# Minibinder variants against a DUF1488 domain-containing protein

The target was a DUF1488 domain-containing protein.

Target sequence: MEIIELEPSVSADGRAVIFQLSTRGRDLECAVTREALEQHFWLQRDAGEERVLKTFADGRKRITAVAERKMLARPGEKVLLTIADFAARG

Starting binder: NPFANLTPEQRRALREFFRKARQKYRVFLADVRAMGRPRPSREDLREFRREFRSGLEDFLAQQ

Backbone model:
Amino acid sequence: MEIIELEPSVSADGRAVIFQLSTRGRDLECAVTREALEQHFWLQRDAGEERVLKTFADGRKRITAVAERKMLARPGEKVLLTIADFAARG
Amino acid sequence: NPFANLTPEQRRALREFFRKARQKYRVFLADVRAMGRPRPSREDLREFRREFRSGLEDFLAQQ
């Protein structure tokens, strides 16, 4: 396999998880804020990087689905998921 | 028994934890509906329960 899958990572400032969304023949770099993970995915305040990544991994299916929806609604924009993006009604 | 020796402050924190769990569940349900499923699948529920279990374990470790 010549393609290397990107692992999700914590941003340099520690405030977001950077991940890749692969859909519709495109790869987009996305992020989800620590605050969204705290509010909607059980991340404890002041949790370390390893815990942040585990929390992301545990919720990856739902996070990815929300990211895809935001990408389709705002084509061409970077996808940054915040607290407001979860439980969105449309 | 992780609940046997809770202080009043810890009991308040526990009540808050479960109140927030109800809120997180409502958000989870709304996100599932936004994905086109009117009810969560067994797999969706399994994922939510794993998330909840991890959160509870972290909460208890801090007590």
């Amino acid at each position: 396999m010549e393609i290397i899958e990107l692992e999700p990572s914590v941003s340099a400032d520690g405030r977001a998880v950077i991940f890749q969304l692969s859909t519709r023949g495109r790869d987009l770099e996305c992020a989800v804020t620590r605050e969204a993970l705290e509010q909607h995915f059980w991340l404890q305040r002041d949790a370390g990087e390893e815990r942040v990544l585990k929390t992301f991994a545990d919720g990856r299916k739902r996070i990815t689905a929300v990211a895809e929806r935001k990408m389709l609604a705002r084509p061409g924009e970077k996808v940054l998921l915040t607290i407001a993006d979860f439980a969105a009604r449309g | 028994n992780p609940f046997a020796n809770l202080t009043p402050e810890q009991r308040r924190a526990l009540r808050e934890f479960f109140r927030k769990a109800r809120q997180k569940y409502r958000v989870f349900l709304a996100d599932v509906r936004a994905m086109g499923r009117p009810r969560p699948s067994r797999e969706d529920l399994r994922e939510f329960r794993r998330e909840f279990r991890s959160g509870l374990e972290d909460f208890l470790a801090q007590q």

All structures and outcomes here are computed predictions, and none has been tested by experiment.

1. Per the predictions, the binder substitution Glu51Arg appeared to compromise binding severely. Glu51, on the second helix, had rested against target Phe41 and Asp58 and formed a salt bridge with target Arg62. With arginine there, the binder could not be placed reliably, plausibly because an attraction to Arg62 had become a repulsion. The starting design remained the current lead.

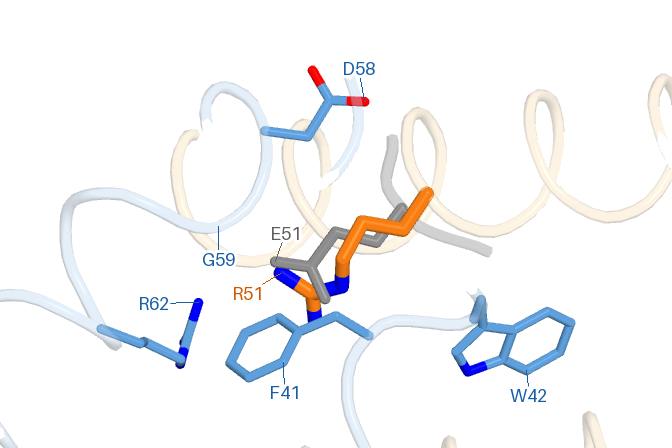
Glu51Arg, with the old side chain in gray, the new one in orange and target residues including Phe41, Asp58 and Arg62 in blue. The close-ups each come from a single predicted structure, whose polar contacts are dashed; the description keeps to bonds found in a majority of the models.

2. Upon Asp31Trp + Ala34Gln, both in the first helix, the complex was predicted to form far less readily. Asp31 had lain against target Phe86, made a salt bridge with Arg62 and hydrogen-bonded to the Ala87 backbone, whereas Ala34 only grazed the target. The candidate had no dependable binding mode. Losing the aspartate's polar contacts seemed the likelier cause, though neither substitution was tested alone.

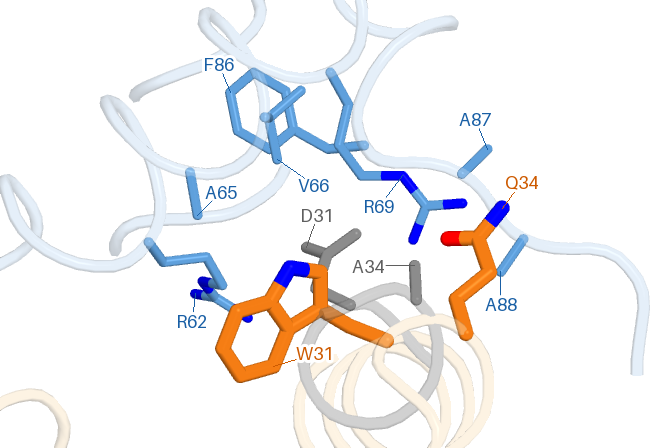
Asp31Trp + Ala34Gln, with target Arg62, Arg69, Phe86 and Ala87.

3. In the Val27Glu + Ala34Gly variant, the binder's predicted hold on the target was weaker. Val27, on the first helix, had nestled against target His40, Phe86 and Ala87, and the candidate's placement was uncertain. A charge may have suited that largely nonpolar patch poorly, or glycine may have loosened the helix.

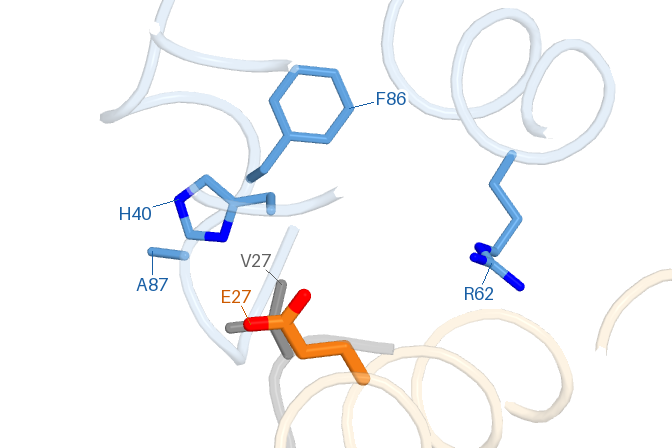
Val27Glu, with target His40, Phe86 and Ala87.

4. In the modelling, Ala21Leu appeared to weaken binding greatly. This first-helix alanine had sat directly against target Trp42, and no convincing complex emerged with leucine. The space beside the indole ring was probably too tight for a larger side chain, even a hydrophobic one.

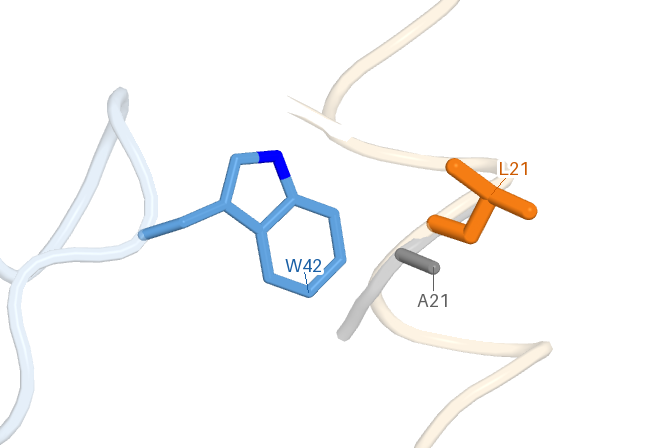
Ala21Leu beside target Trp42.

5. With Phe48Met + Phe59Trp, in the second helix, the complex was predicted to form about as readily as before. Phe48 had only brushed target Trp42, and Phe59 target Gln44, and neither replacement kept a consistent contact. Binder Arg50 also lost its salt bridge and backbone hydrogen bond to target Asp58, with no evident net cost. The pair was not carried forward.

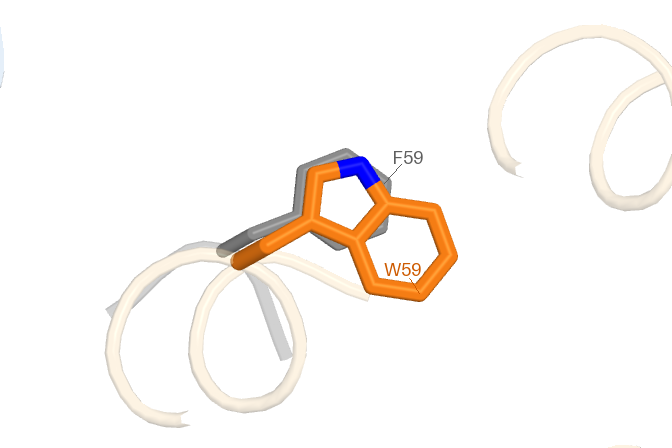
Phe59Trp, with no target residue close enough to draw.

6. In the Gly55Ala variant, the computed hold on the target was far weaker. Gly55, on the second helix, had made glancing contact with target Trp42 and Gln44, and the candidate found no settled position. Alanine usually stabilizes a helix relative to glycine, so the result suggested that this spot lacked room for even a methyl group.

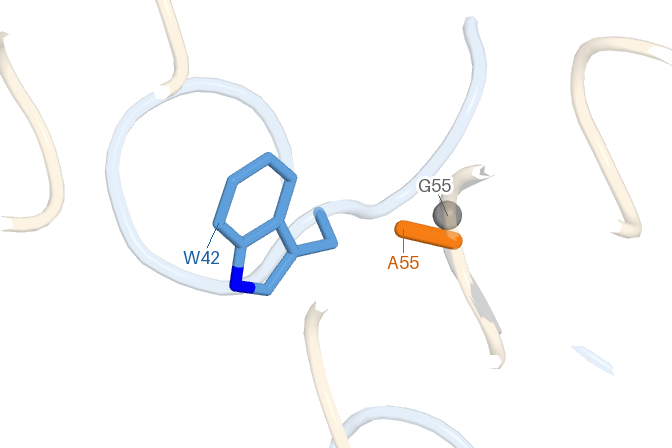
Gly55Ala beside target Trp42.

7. Per the predictions, Val27Ser appeared to compromise binding. Valine's packing against target His40, Phe86 and Ala87 gave way to an uncertain arrangement. Serine is smaller and polar, so this result, like the earlier candidate with glutamate here, was consistent with a patch that prefers nonpolar cover.

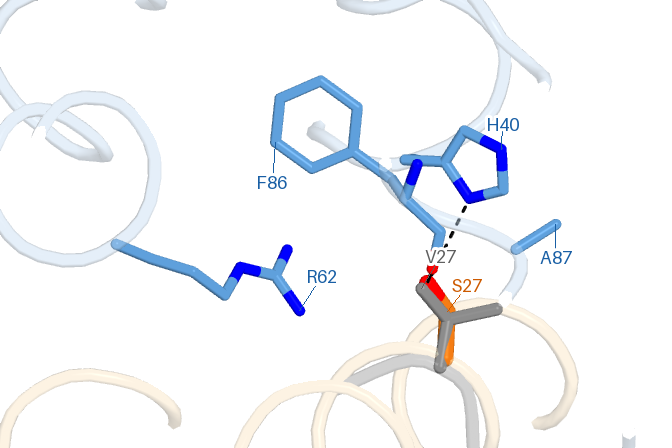
Val27Ser, with target His40, Phe86 and Ala87.

8. Upon Asp44Glu + Glu51Leu, the modelled complex formed far less readily. These second-helix residues had made salt bridges with target Lys61 and Arg62, respectively, and the new contacts could not be assigned. Position 44 kept its charge while position 51 lost it, which made leucine the stronger suspect, although the effects were not separated.

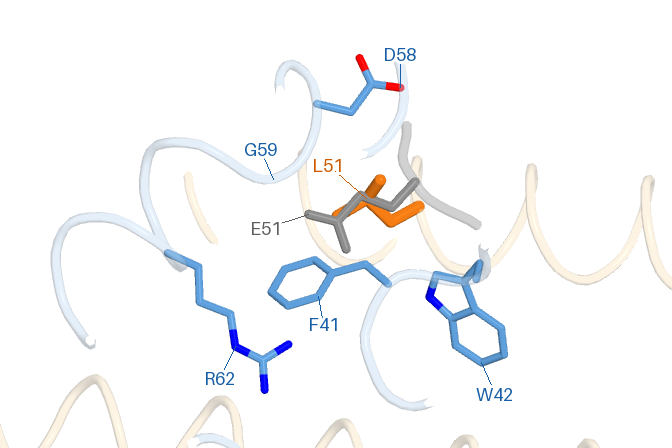
Glu51Leu, with target Phe41, Asp58 and Arg62.

9. In the Lys24Thr variant, the binder's predicted hold was much weaker. Lys24, on the first helix, had stretched along target His40 and Trp42 and hydrogen-bonded to the backbone of Glu38 and Gln39. The candidate did not dock convincingly. Short, branched threonine presumably could neither cover the rings nor reach that backbone.

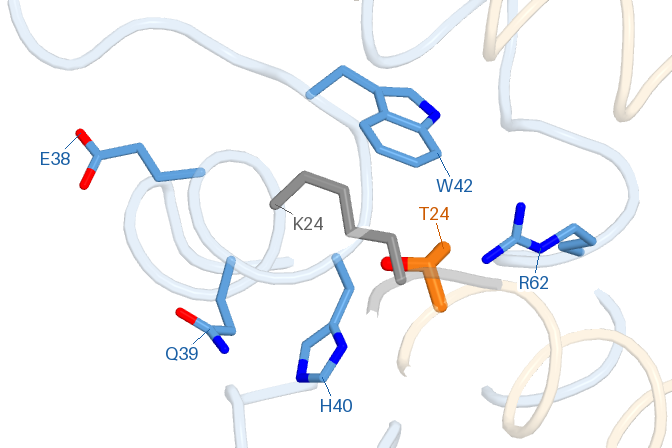
Lys24Thr, with target Glu38, Gln39, His40 and Trp42.

10. As computed, Lys24Met + Gln62Asn appeared to weaken binding. No reliable complex was obtained. Methionine could mimic lysine's long nonpolar stem but not its hydrogen bonds to the target backbone, which may explain the loss. Binder Gln62, at the end of the second helix, had only skimmed target Gln44, but its substitution could also have contributed.

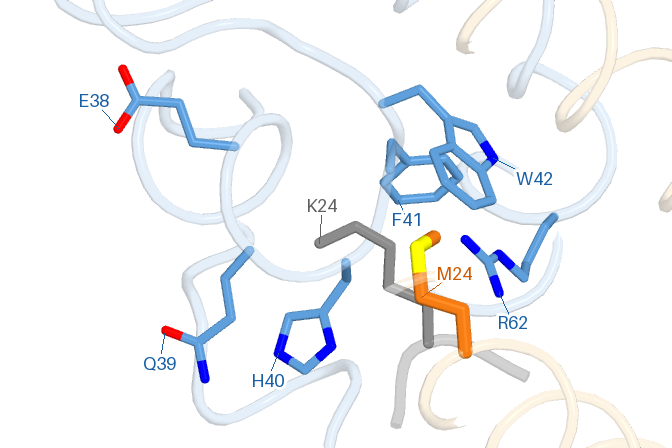
Lys24Met, with target Glu38, Gln39, His40 and Trp42.

11. Upon Glu51Phe, the complex was predicted to form far less readily. An aromatic ring might have seemed a good neighbor for target Phe41 and Trp42, yet the binder's position became uncertain. The ring could not replace the salt bridge to target Arg62, and its bulk may have added to the penalty.

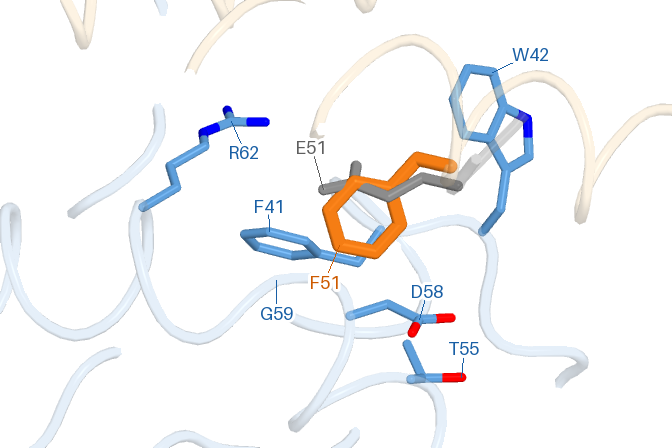
Glu51Phe, with target Phe41, Trp42 and Arg62.

12. In the Ala21Ser variant, the binder's predicted hold on the target was stronger. Serine kept alanine's packing against target Trp42 and added a hydrogen bond to it, and binder Glu51 came to rest on the same tryptophan. Unlike leucine, serine was apparently small enough to fit, while also offering a polar partner. This candidate became the current lead.

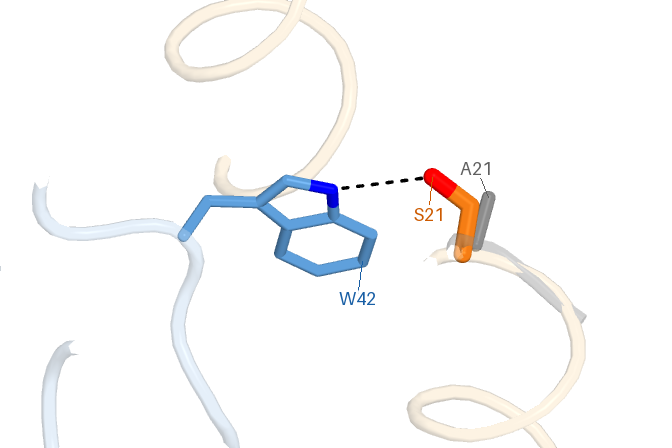
Ala21Ser beside target Trp42.

13. Per the predictions, Glu51Lys appeared to compromise binding severely. In the current lead, Glu51 had touched target Phe41, Trp42, Asp58 and Gly59 while pairing with Arg62. Lysine left no trustworthy arrangement. Basic and hydrophobic replacements had now fared alike, pointing to the lost carboxylate as the common cause.

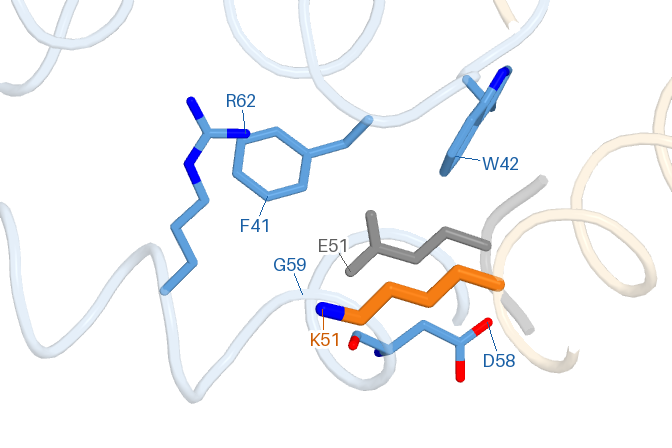
Glu51Lys, with target Phe41, Trp42, Asp58 and Arg62.

14. Upon Leu45Trp, the modelled complex formed far less readily. Leu45, on the second helix, had made no lasting contact with the target, yet the candidate could not be positioned with confidence. The contacts did not explain the result, and the current lead stood.

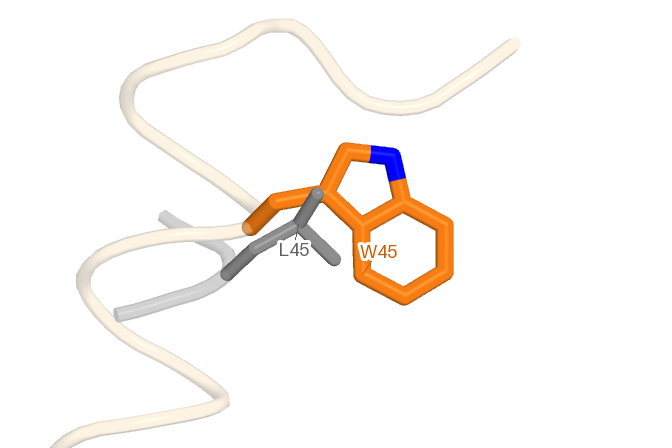
Leu45Trp, with no target residue close enough to draw.

15. In the Arg37Glu + Glu47Asp variant, the computed hold was stronger. Loop position 37 had no persistent target contact before or after. On the second helix, Glu47 had leaned on target Gly59 and Lys61, whereas aspartate only grazed Lys61. Binder Asp44 regained the salt bridge to Lys61 seen in the starting design, and binder Arg50 stopped packing against target Asp58. A more negative surface may have suited this basic stretch of the target, but neither substitution could be credited alone. Both joined Ala21Ser in the current lead.

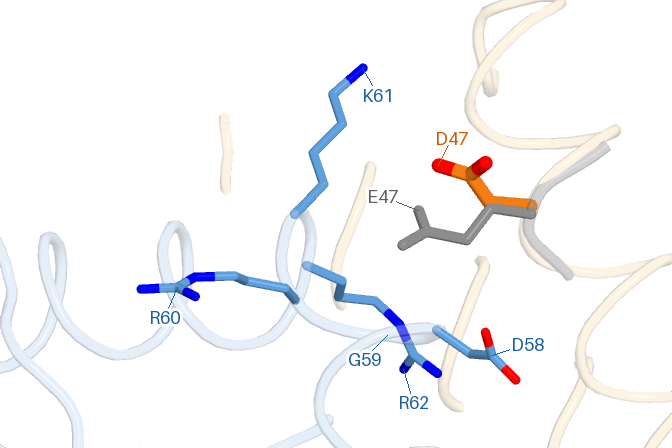
Glu47Asp, with target Gly59, Lys61 and Arg62.

16. In the modelling, Tyr25Phe appeared to weaken binding greatly. The substitution removed only a hydroxyl from a first-helix side chain, and neither residue engaged the target consistently. The hydroxyl may have supported the binder's own fold, but the interface contacts offered no explanation.

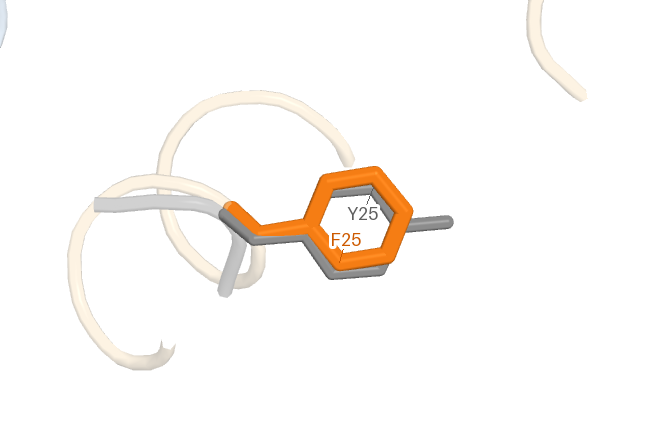
Tyr25Phe, with no target residue near enough to show.

17. Upon Ser41Glu, the complex was predicted to form far less readily. Both residues at this loop position made only marginal contact with target Lys61, so the added acid gained no salt bridge. Serine just ahead of a helix often caps it, and losing such a cap was one possible cause that the contacts could not confirm.

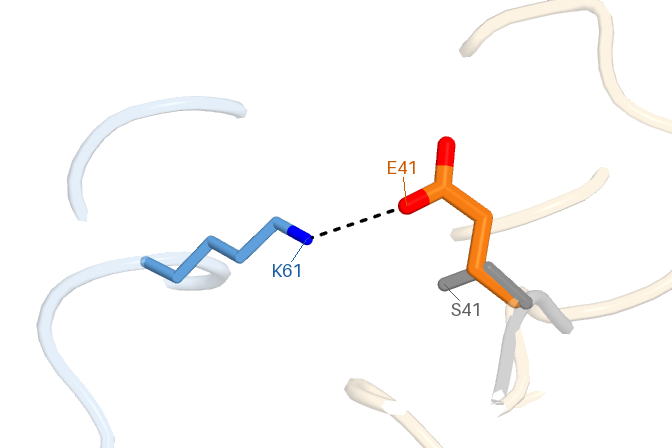
Ser41Glu beside target Lys61.

18. In the Leu45Trp variant of the current lead, the binder's predicted hold was stronger, and the substitution was kept. Neither leucine nor tryptophan made a stable target contact, leaving the gain unexplained. The same substitution had fared far worse before Arg37Glu + Glu47Asp was present, so its effect seemed to depend on the surrounding sequence.

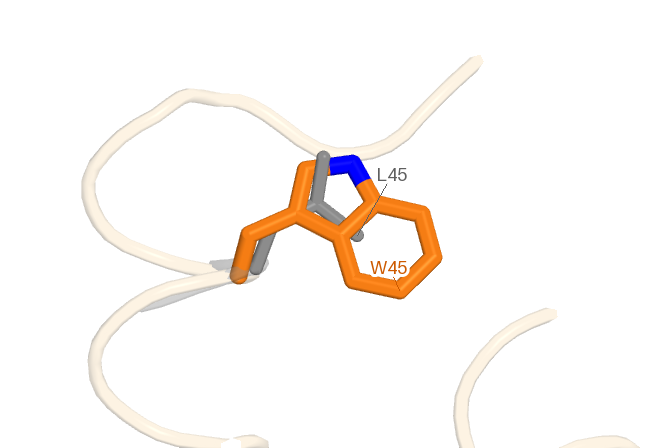
Leu45Trp, with no target residue near enough to show.

The best design in the series carried Ala21Ser + Arg37Glu + Leu45Trp + Glu47Asp. It ranked far above the starting design, and its interface was predicted with confidence.

Final binder: NPFANLTPEQRRALREFFRKSRQKYRVFLADVRAMGEPRPSREDWRDFRREFRSGLEDFLAQQ

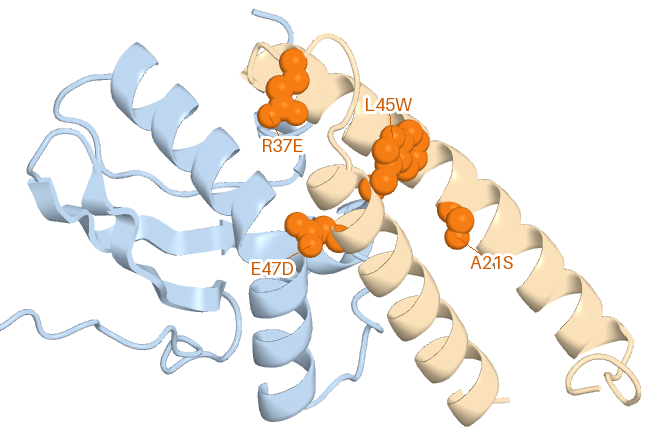
The whole final complex, with the target in pale blue, the binder in pale orange and side chains that differ from the start as orange spheres.

The predictions favored a binder that closely surrounded target Trp42. In the final design, binder Phe17, Ser21, Lys24, Phe48, Glu51 and Phe52 all lay against it. Small residues were preferred nearby, with hydrogen-bonding serine at position 21 and glycine at 55. Position 24 did best with lysine, which combined a long stem with a tip that reached the target backbone. Position 27 did best with nonpolar valine over target His40, Phe86 and Ala87.

They also favored acidic side chains facing the target's basic residues. Binder Glu51, the best-supported case, shared target Arg62 with binder Asp31, and binder Glu43 and Asp44 paired with target Lys61. Further salt bridges joined binder Asp58 to target Arg51 and binder Arg50 to target Asp58, though neither binder position was varied.

On these predictions, the changes to avoid were removing the acids that faced target Arg62, placing a bulky residue at binder position 21, enlarging Gly55, replacing Lys24 and making position 27 polar. Positions with little or no target contact also called for care: binder Tyr25 and Ser41 were better retained, and Trp45 was favored only alongside Glu37 and Asp47.